The target was a bacterial gluconokinase.

Target sequence: MNSSNDSRHRAARVVIIGGVSGCGKSTVGRALAEYLGWSFIEGDAFHSEANIEKMRRGEALDDNDRRPWLESLHNEIIYHLDRGISAVMACSALKASYREILCGDEVNVSFVFLSCSRESLHRRLTTRQGHFLGAELLDSQLAAFESSHDILLIDSEQAVETLVESIADWLAYSGSECDET

Starting binder: PPLSREELLAALREFIDEATEEELREFFFDLSNFGPPSDVTRRFRQALGRFIVKGDLEEVREELREILAEQ

Co-folded model of the target and the binder:
């Protein structure tokens, strides 16, 4: 326990880039990680071989399939935070229950939800009208979650450089106790 | 309000024509993680699953178009 060790662990954070398909989660996430000098984690890369094979057969995952995947992502978040390594993770995280598993008790996790014109398409395919963004973001569970975690909603139909700079500015502001002027 | 069936099919065709490789990859995982079982989504998942292995973007677009044309 020395001061140099403590300095390496300051401000370690994880930012999850979420949103519906077609809004560029991985593209924005990789660009943001490069801009910040942080690690990048592709959430979809953590599915088991069994889950991948089920998806390739055309079967949707159920909660029993998803839970181990979400727990693996949580463990990866914890691994980075415990080592003082900040990271950007691409993961849709569209339901409050998924976000709770991803974060557990950690407060050093922030969420950025990308929106784009393709949201209506995704809503219709998933049978949850607005539940992936609008309804879940207004849910009482989400409201409680927002009081303990930073959340940004941002229009992804902008240049990637503009998005990255906006997200980075928001992260710097959220991590500061200075006057909000 | 919900899209009509015809509006949904038109929106899917537009997405298939315009989506990048990365957007189609995201669509595959989102349909697999969060989508309900239906014949269209099952067939989309199968086609996109082959794309994830092979990576031929134009081949998968053509297959998705064929699935829509049958609807």
């Amino acid at each position: 326990m020395n001061s140099s060790n403590d300095s390496r662990h300051r401000a370690a954070r994880v930012v999850i880039i979420g949103g519906v398909s077609g809004c560029g989660k991985s593209t924005v996430g990789r660009a943001l990680a490069e801009y910040l000098g942080w690690s990048f984690i592709e959430g979809d890369a953590f599915h088991s071989e069994a889950n991948i094979e089920k998806m390739r057969r055309g079967e949707a995952l159920d909660d029993n399939d998803r839970r181990p995947w979400l727990e693996s992502l949580h463990n990866e978040i914890i691994y980075h935070l415990d080592r003082g390594i900040s990271a950007v993770m691409a993961c849709s995280a569209l339901k409050a229950s998924y976000r709770e598993i991803l974060c557990g008790d950690e407060v050093n996790v922030s969420f950025v939800f990308l929106s784009c014109s393709r949201e209506s398409l995704h809503r219709r395919l998933t049978t949850r009208q607005g539940h992936f963004l609008g309804a879940e973001l207004l849910d009482s569970q989400l409201a409680a979650f927002e009081s303990s975690h930073d959340i940004l909603l941002i229009d992804s139909e902008q240049a990637v450089e503009t998005l990255v700079e906006s997200i980075a500015d928001w992260l710097a502001y959220s991590g500061s106790e200075c006057d909000e002027t | 309000p919900p899209l009509s069936r015809e509006e949904l099919l038109a929106a899917l065709r537009e997405f298939i024509d315009e989506a990048t490789e990365e957007e189609l990859r995201e669509f595959f995982f989102d349909l697999s993680n969060f989508g309900p079982p239906s014949d269209v989504t099952r067939r989309f998942r199968q086609a996109l699953g082959r794309f994830i292995v092979k990576g031929d973007l134009e081949e998968v677009r053509e297959e998705l178009r064929e699935i829509l044309a049958e609807q």

Every structure and effect described here was predicted by a model, and none was tested in the laboratory.

The first candidate changed the binder's Leu3 to Ile, Glu26 to Asn and Leu31 to Met. It was less likely to bind, by the model, and could not be placed reliably. Both leucines had only grazed the target, but Glu26 had formed a salt bridge with target Lys25. Neutral Asn could not supply that charge, a plausible cost.

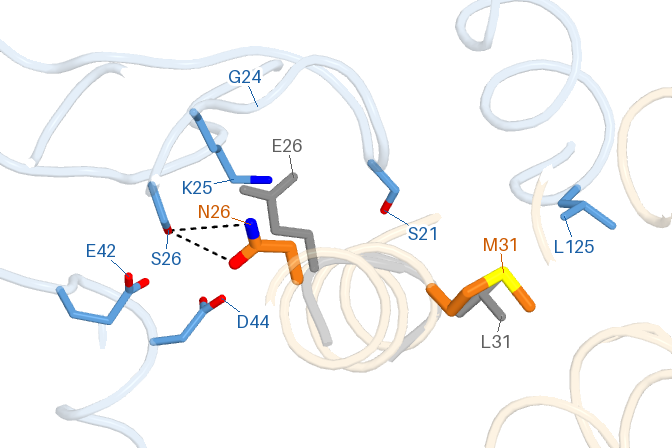
Glu26 to Asn and Leu31 to Met near target Lys25, Ser26 and Leu125, with old side chains gray, new ones orange and target residues blue. These views use one predicted model apiece and draw its polar contacts as dashes; a bond that most other predictions lack is treated as absent in the text.

Leu3 to Lys, Glu22 to Lys and Phe34 to Val were together predicted to weaken binding greatly. No dependable pose emerged. Lys22 reversed the charge that had paired with target Arg30, and Val was probably too short to replace a ring resting against target Ser92, Leu94 and Tyr98.

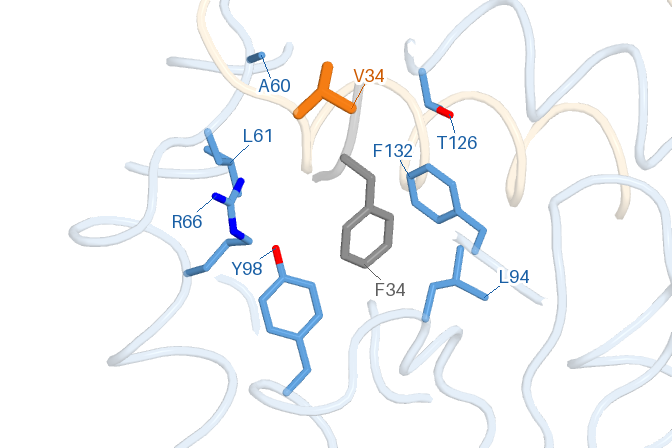
Phe34 to Val, overlaid on the parent's pose, near target Leu94 and Tyr98.

Next came Asn33 to Leu and Val40 to Ala, which left predicted binding about the same. In a shifted pose, Leu33 gave up hydrogen bonds to target His47 and Arg66 but lay against Arg66 and Trp69, perhaps an even trade of polar for nonpolar contact. Position 40 had no lasting partner either way.

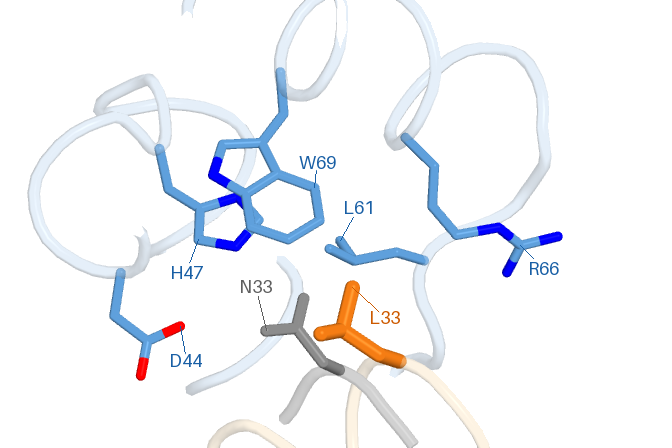
Asn33 to Leu beside target His47, Arg66 and Trp69.

With Pro36 to Asp and Gln46 to Ile, the binder was about as likely to bind as its parent, by the model. The pose moved, taking position 36 from target Leu125, Thr126 and Thr127 to Gln129 and His131. Ile46 lost a hydrogen bond to the backbone of target Arg57 but added contact with Gly58, which may have compensated.

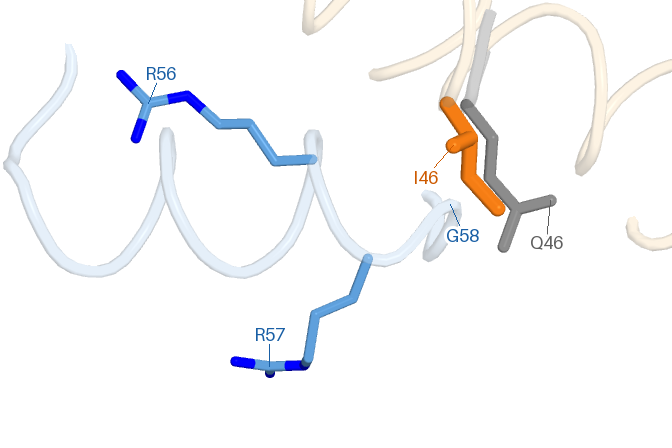
Gln46 to Ile beside target Arg57 and Gly58.

Ser32 to Gly, Asn33 to Leu and Pro36 to Asp were jointly predicted to strengthen binding, and this candidate became the parent. Gly32 stopped touching target Met55 but kept its backbone hydrogen bond with target Leu61, which needed no side chain. Leu33 again met target Arg66 and Trp69, and Asp36 met target Gln129. Glycine may have given the neighboring leucine freedom to settle, but it was never tried alone, so the gain belonged to the combination.

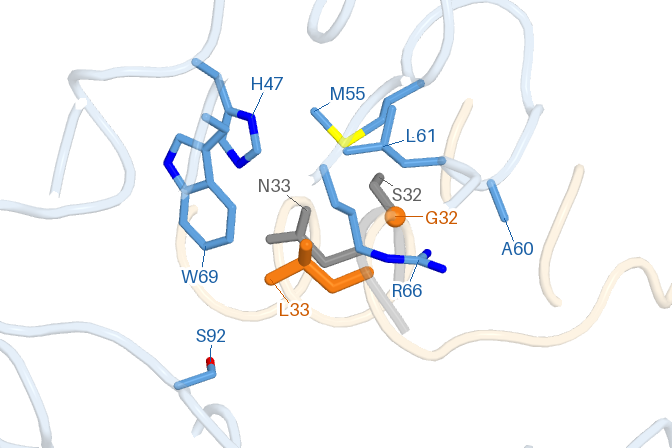
Ser32 to Gly and Asn33 to Leu among target Met55, Leu61, Arg66 and Trp69.

On that parent, Phe27 to Tyr and Phe28 to Leu made binding less likely, by the model. The binder shifted, and Tyr27 kept target Ser21 but lost His122. Phe28 had covered target Met55 and Arg56, whereas Leu held neither steadily. Those long side chains probably suited a broad aromatic face better.

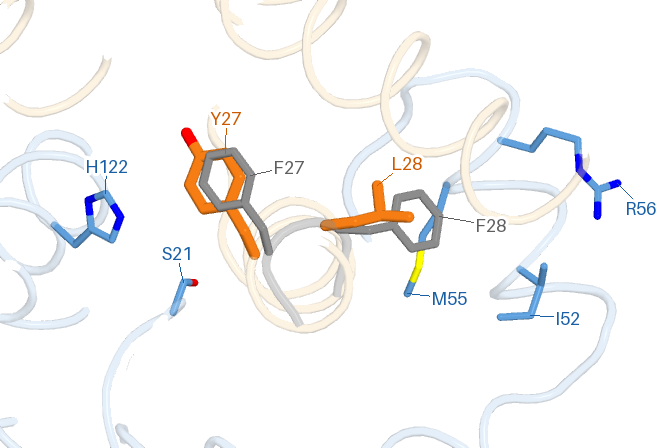
Phe27 to Tyr and Phe28 to Leu near target Ser21, Met55, Arg56 and His122.

The next candidate took Leu33 to Trp and Arg45 to Trp, and predicted binding weakened sharply. Its placement was uncertain. Tryptophan may have been too bulky beside target Arg66 and Trp69, and the second mutation removed an arginine that had lain along target Gly58, Glu59 and Ala60, hydrogen bonding to the backbone.

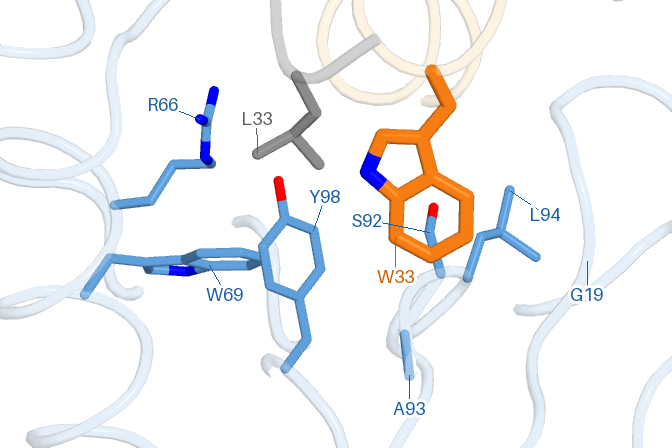
Leu33 to Trp, overlaid on the parent's pose, near target Arg66, Trp69 and Tyr98.

Changing Phe15 to Arg, Glu18 to Gln and Phe28 to Leu left the binder far less likely to bind, by the model. Position 15 lost its packing against target Arg118, and adding a positive charge while removing a negative one near that arginine was plausibly unfavorable. Leu28 again failed to hold target Met55 and Arg56.

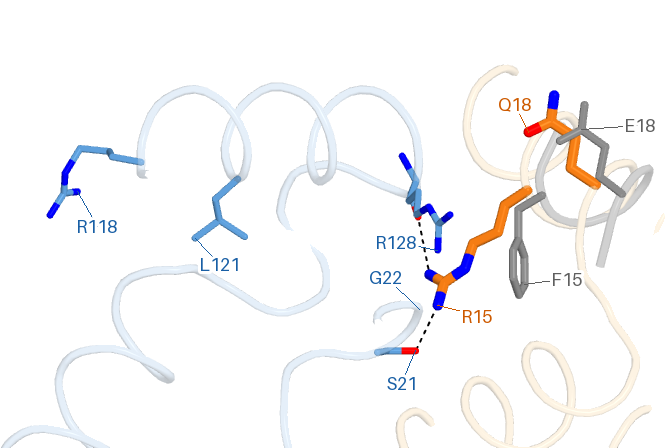
Phe15 to Arg and Glu18 to Gln near target Ser21, Gly22 and Arg118.

Leu9 to Ile with Pro37 to Asn was predicted to strengthen binding, and both mutations were carried forward. The contacts did not explain why. Position 9 had no stable partner before or after, and Asn37 merely brushed target Ala60 in a shifted pose.

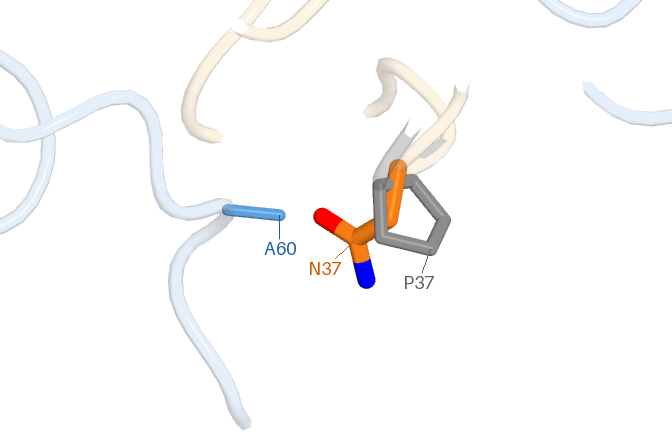
Pro37 to Asn near target Ala60, with the old binder overlaid on the new pose.

Then came Phe28 to Tyr and Gln46 to Leu, a pair predicted to weaken binding. Tyr28 stayed against target Met55 but exchanged packing on Arg56 for a hydrogen bond to its backbone. Leu46 lost the hydrogen bond to target Arg57. Contacts were also gained elsewhere, so the cause remained unclear, though a hydroxyl must shed water to bond and may bring little net benefit.

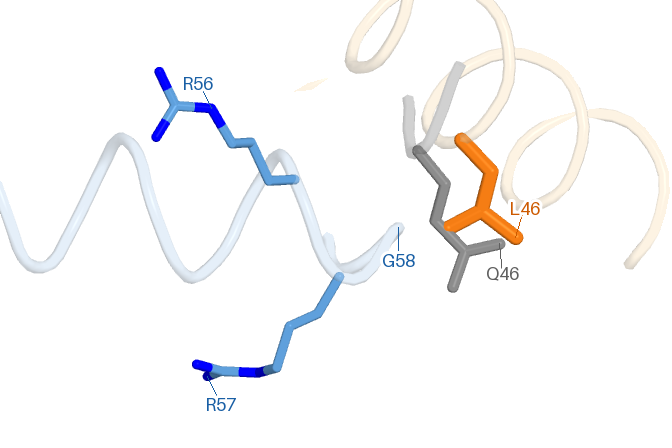
Gln46 to Leu beside target Arg56, Arg57 and Gly58.

A candidate carrying Gly35 to Trp and Arg45 to Gln was much less likely to bind, by the model. Trp35 found target Leu125 and Thr126, but Gln45 only touched target Gly58, losing arginine's hydrogen bonds to the backbone of Gly58 and Glu59. Arginine's reach and charge probably suited that acidic loop, although replacing a flexible glycine could also have strained the binder.

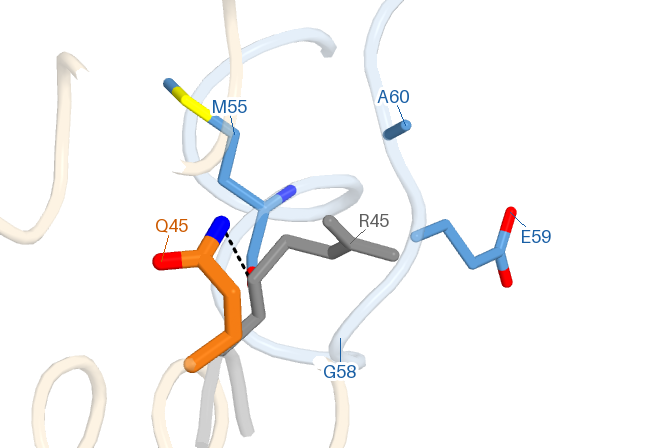
Arg45 to Gln beside target Gly58, Glu59 and Ala60.

For Arg5 to Tyr, Leu8 to Ile and Asp30 to Pro, the prediction was much weaker binding, with no trustworthy pose. Of these positions, only Asp30 had steadily engaged the target in the parent, through hydrogen bonds to Ser21 and Ser92 and a salt bridge with Lys25. Proline removed the carboxylate and probably distorted the helix too.

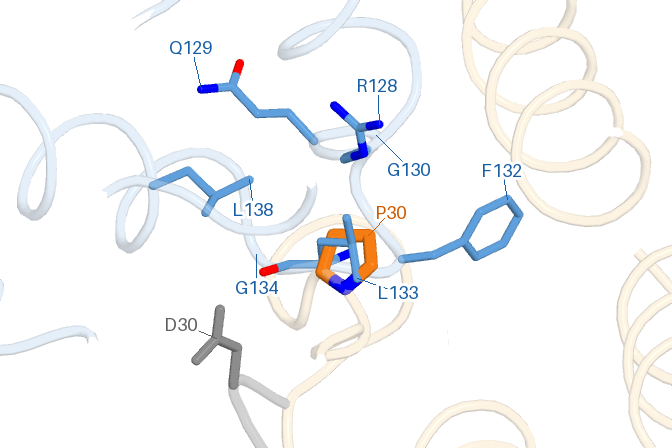
Asp30 to Pro, overlaid on the parent's pose, with target Gln129, Phe132 and Leu133.

Glu22 to Asp and Leu33 to Phe made the binder less likely to bind, by the model. The shorter Asp22 kept the salt bridge with target Arg30 but lost the hydrogen bond to Thr27. Phe33 retained leucine's contacts and added target Tyr98. Either lost reach at 22 or extra bulk at 33 could have been responsible.

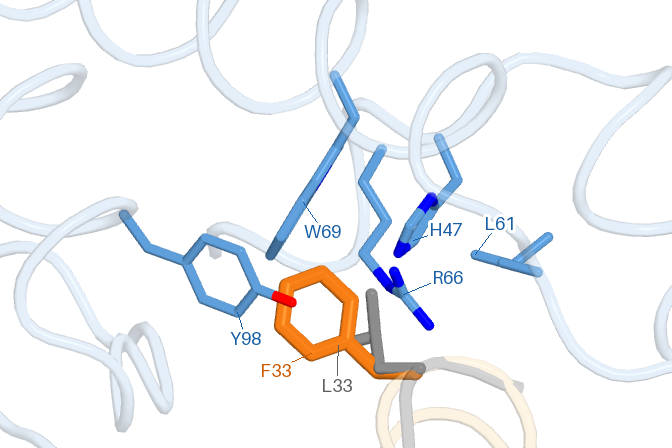
Leu33 to Phe among target Arg66, Trp69 and Tyr98.

Mutating Phe15 to Met and Phe34 to Leu was predicted to weaken binding. Position 15 had no firm contact in this parent and gained only glancing ones. Phe34 had nestled among target Ser92, Leu94, Tyr98 and Leu137, while Leu34 only skimmed target Ala60. As with valine earlier, a smaller aliphatic group seemed a poor substitute for the ring.

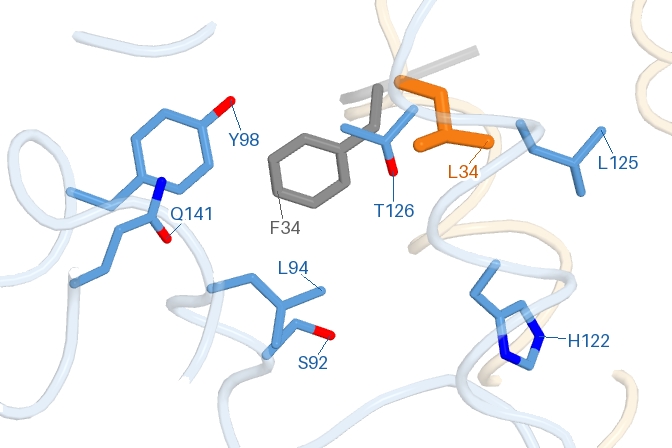
Phe34 to Leu near target Ser92, Leu94 and Tyr98.

With Glu14 to Val and Leu31 to Lys, binding became far less likely, by the model. No convincing pose was found, and the old contacts offered little explanation: Glu14 had no steady partner, and Leu31 lightly touched target Leu133. A charge may have been unwelcome in that nonpolar spot, or valine may have destabilized the first helix.

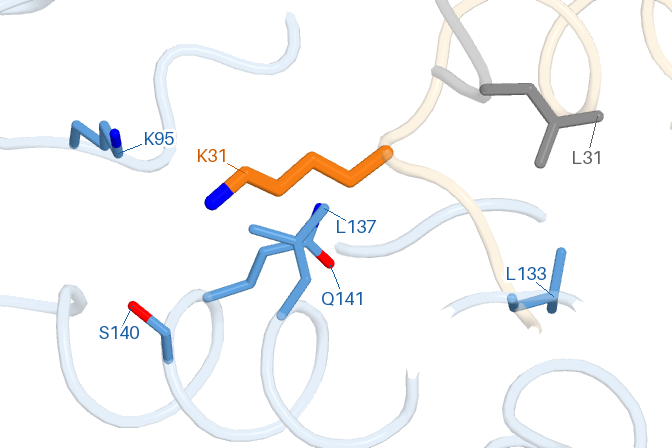
Leu31 to Lys, overlaid on the parent's pose, near target Lys95, Leu133 and Leu137.

Leu8 to Ala and Gln46 to Ile were predicted to strengthen binding, and both were kept. Ala8 sat against target Leu125 and Phe132, where the parent's leucine had made no lasting contact, and binder Glu18 gained a salt bridge with target Arg118. Ile46 stayed against target Arg57 and Gly58 without glutamine's hydrogen bond. The small alanine may have let the first helix approach more closely. Ile46 had earlier appeared in a neutral pair, but on a different parent, so neither mutation could take sole credit.

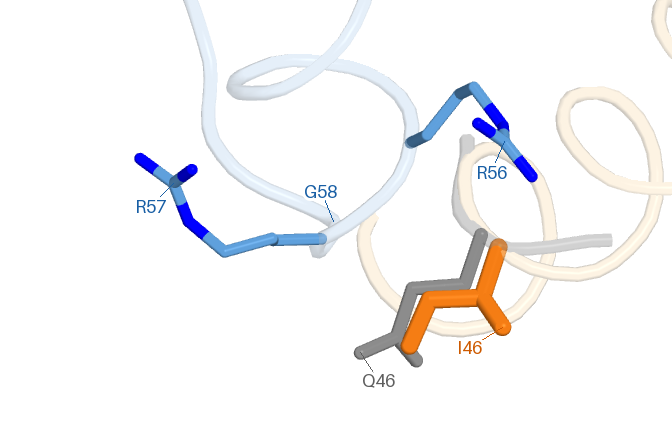
Gln46 to Ile alongside target Arg56, Arg57 and Gly58.

That candidate was the best overall, with a confidently modelled interface, and was far more likely to bind than the starting binder, by the model. It carried Leu8 to Ala, Leu9 to Ile, Ser32 to Gly, Asn33 to Leu, Pro36 to Asp, Pro37 to Asn and Gln46 to Ile.

Final binder: PPLSREEAIAALREFIDEATEEELREFFFDLGLFGDNSDVTRRFRIALGRFIVKGDLEEVREELREILAEQ

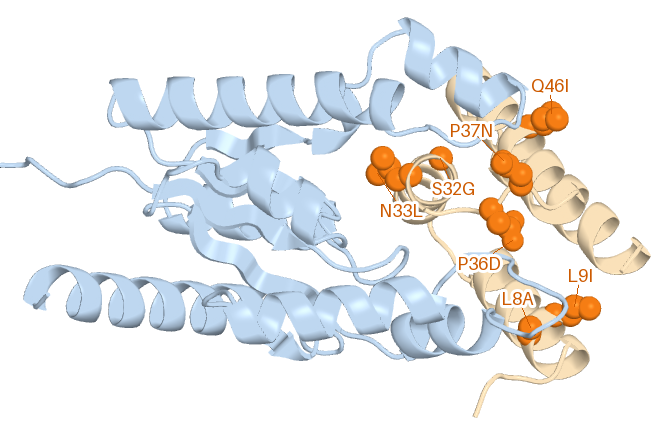
The final complex, with the target pale blue, the binder pale orange and side chains that differ from the start as orange spheres.

Because mutations always came in groups, the preferences at single positions remained inferences. The predictions favored a second helix bearing acidic side chains: Glu22 for target Thr27 and Arg30, Glu26 for target Lys25, and Asp30 for target Ser21, Lys25 and Ser92. On the same helix they favored Phe28 against target Met55 and Arg56, Phe34 against target Leu94 and Tyr98, and tiny Gly32 beside a medium-sized Leu33 facing target Arg66 and Trp69. On the flanking helices, they favored a long, positive Arg45 along target Gly58 to Ala60, and a small Ala8 against target Leu125 and Phe132, with Ile accommodated at 46.

The predictions went against binders that removed or shortened those acids, traded the rings at 28 or 34 for smaller side chains, or replaced Arg45. They also disfavored candidates with proline at 30, lysine at 31 or an aromatic ring at 33.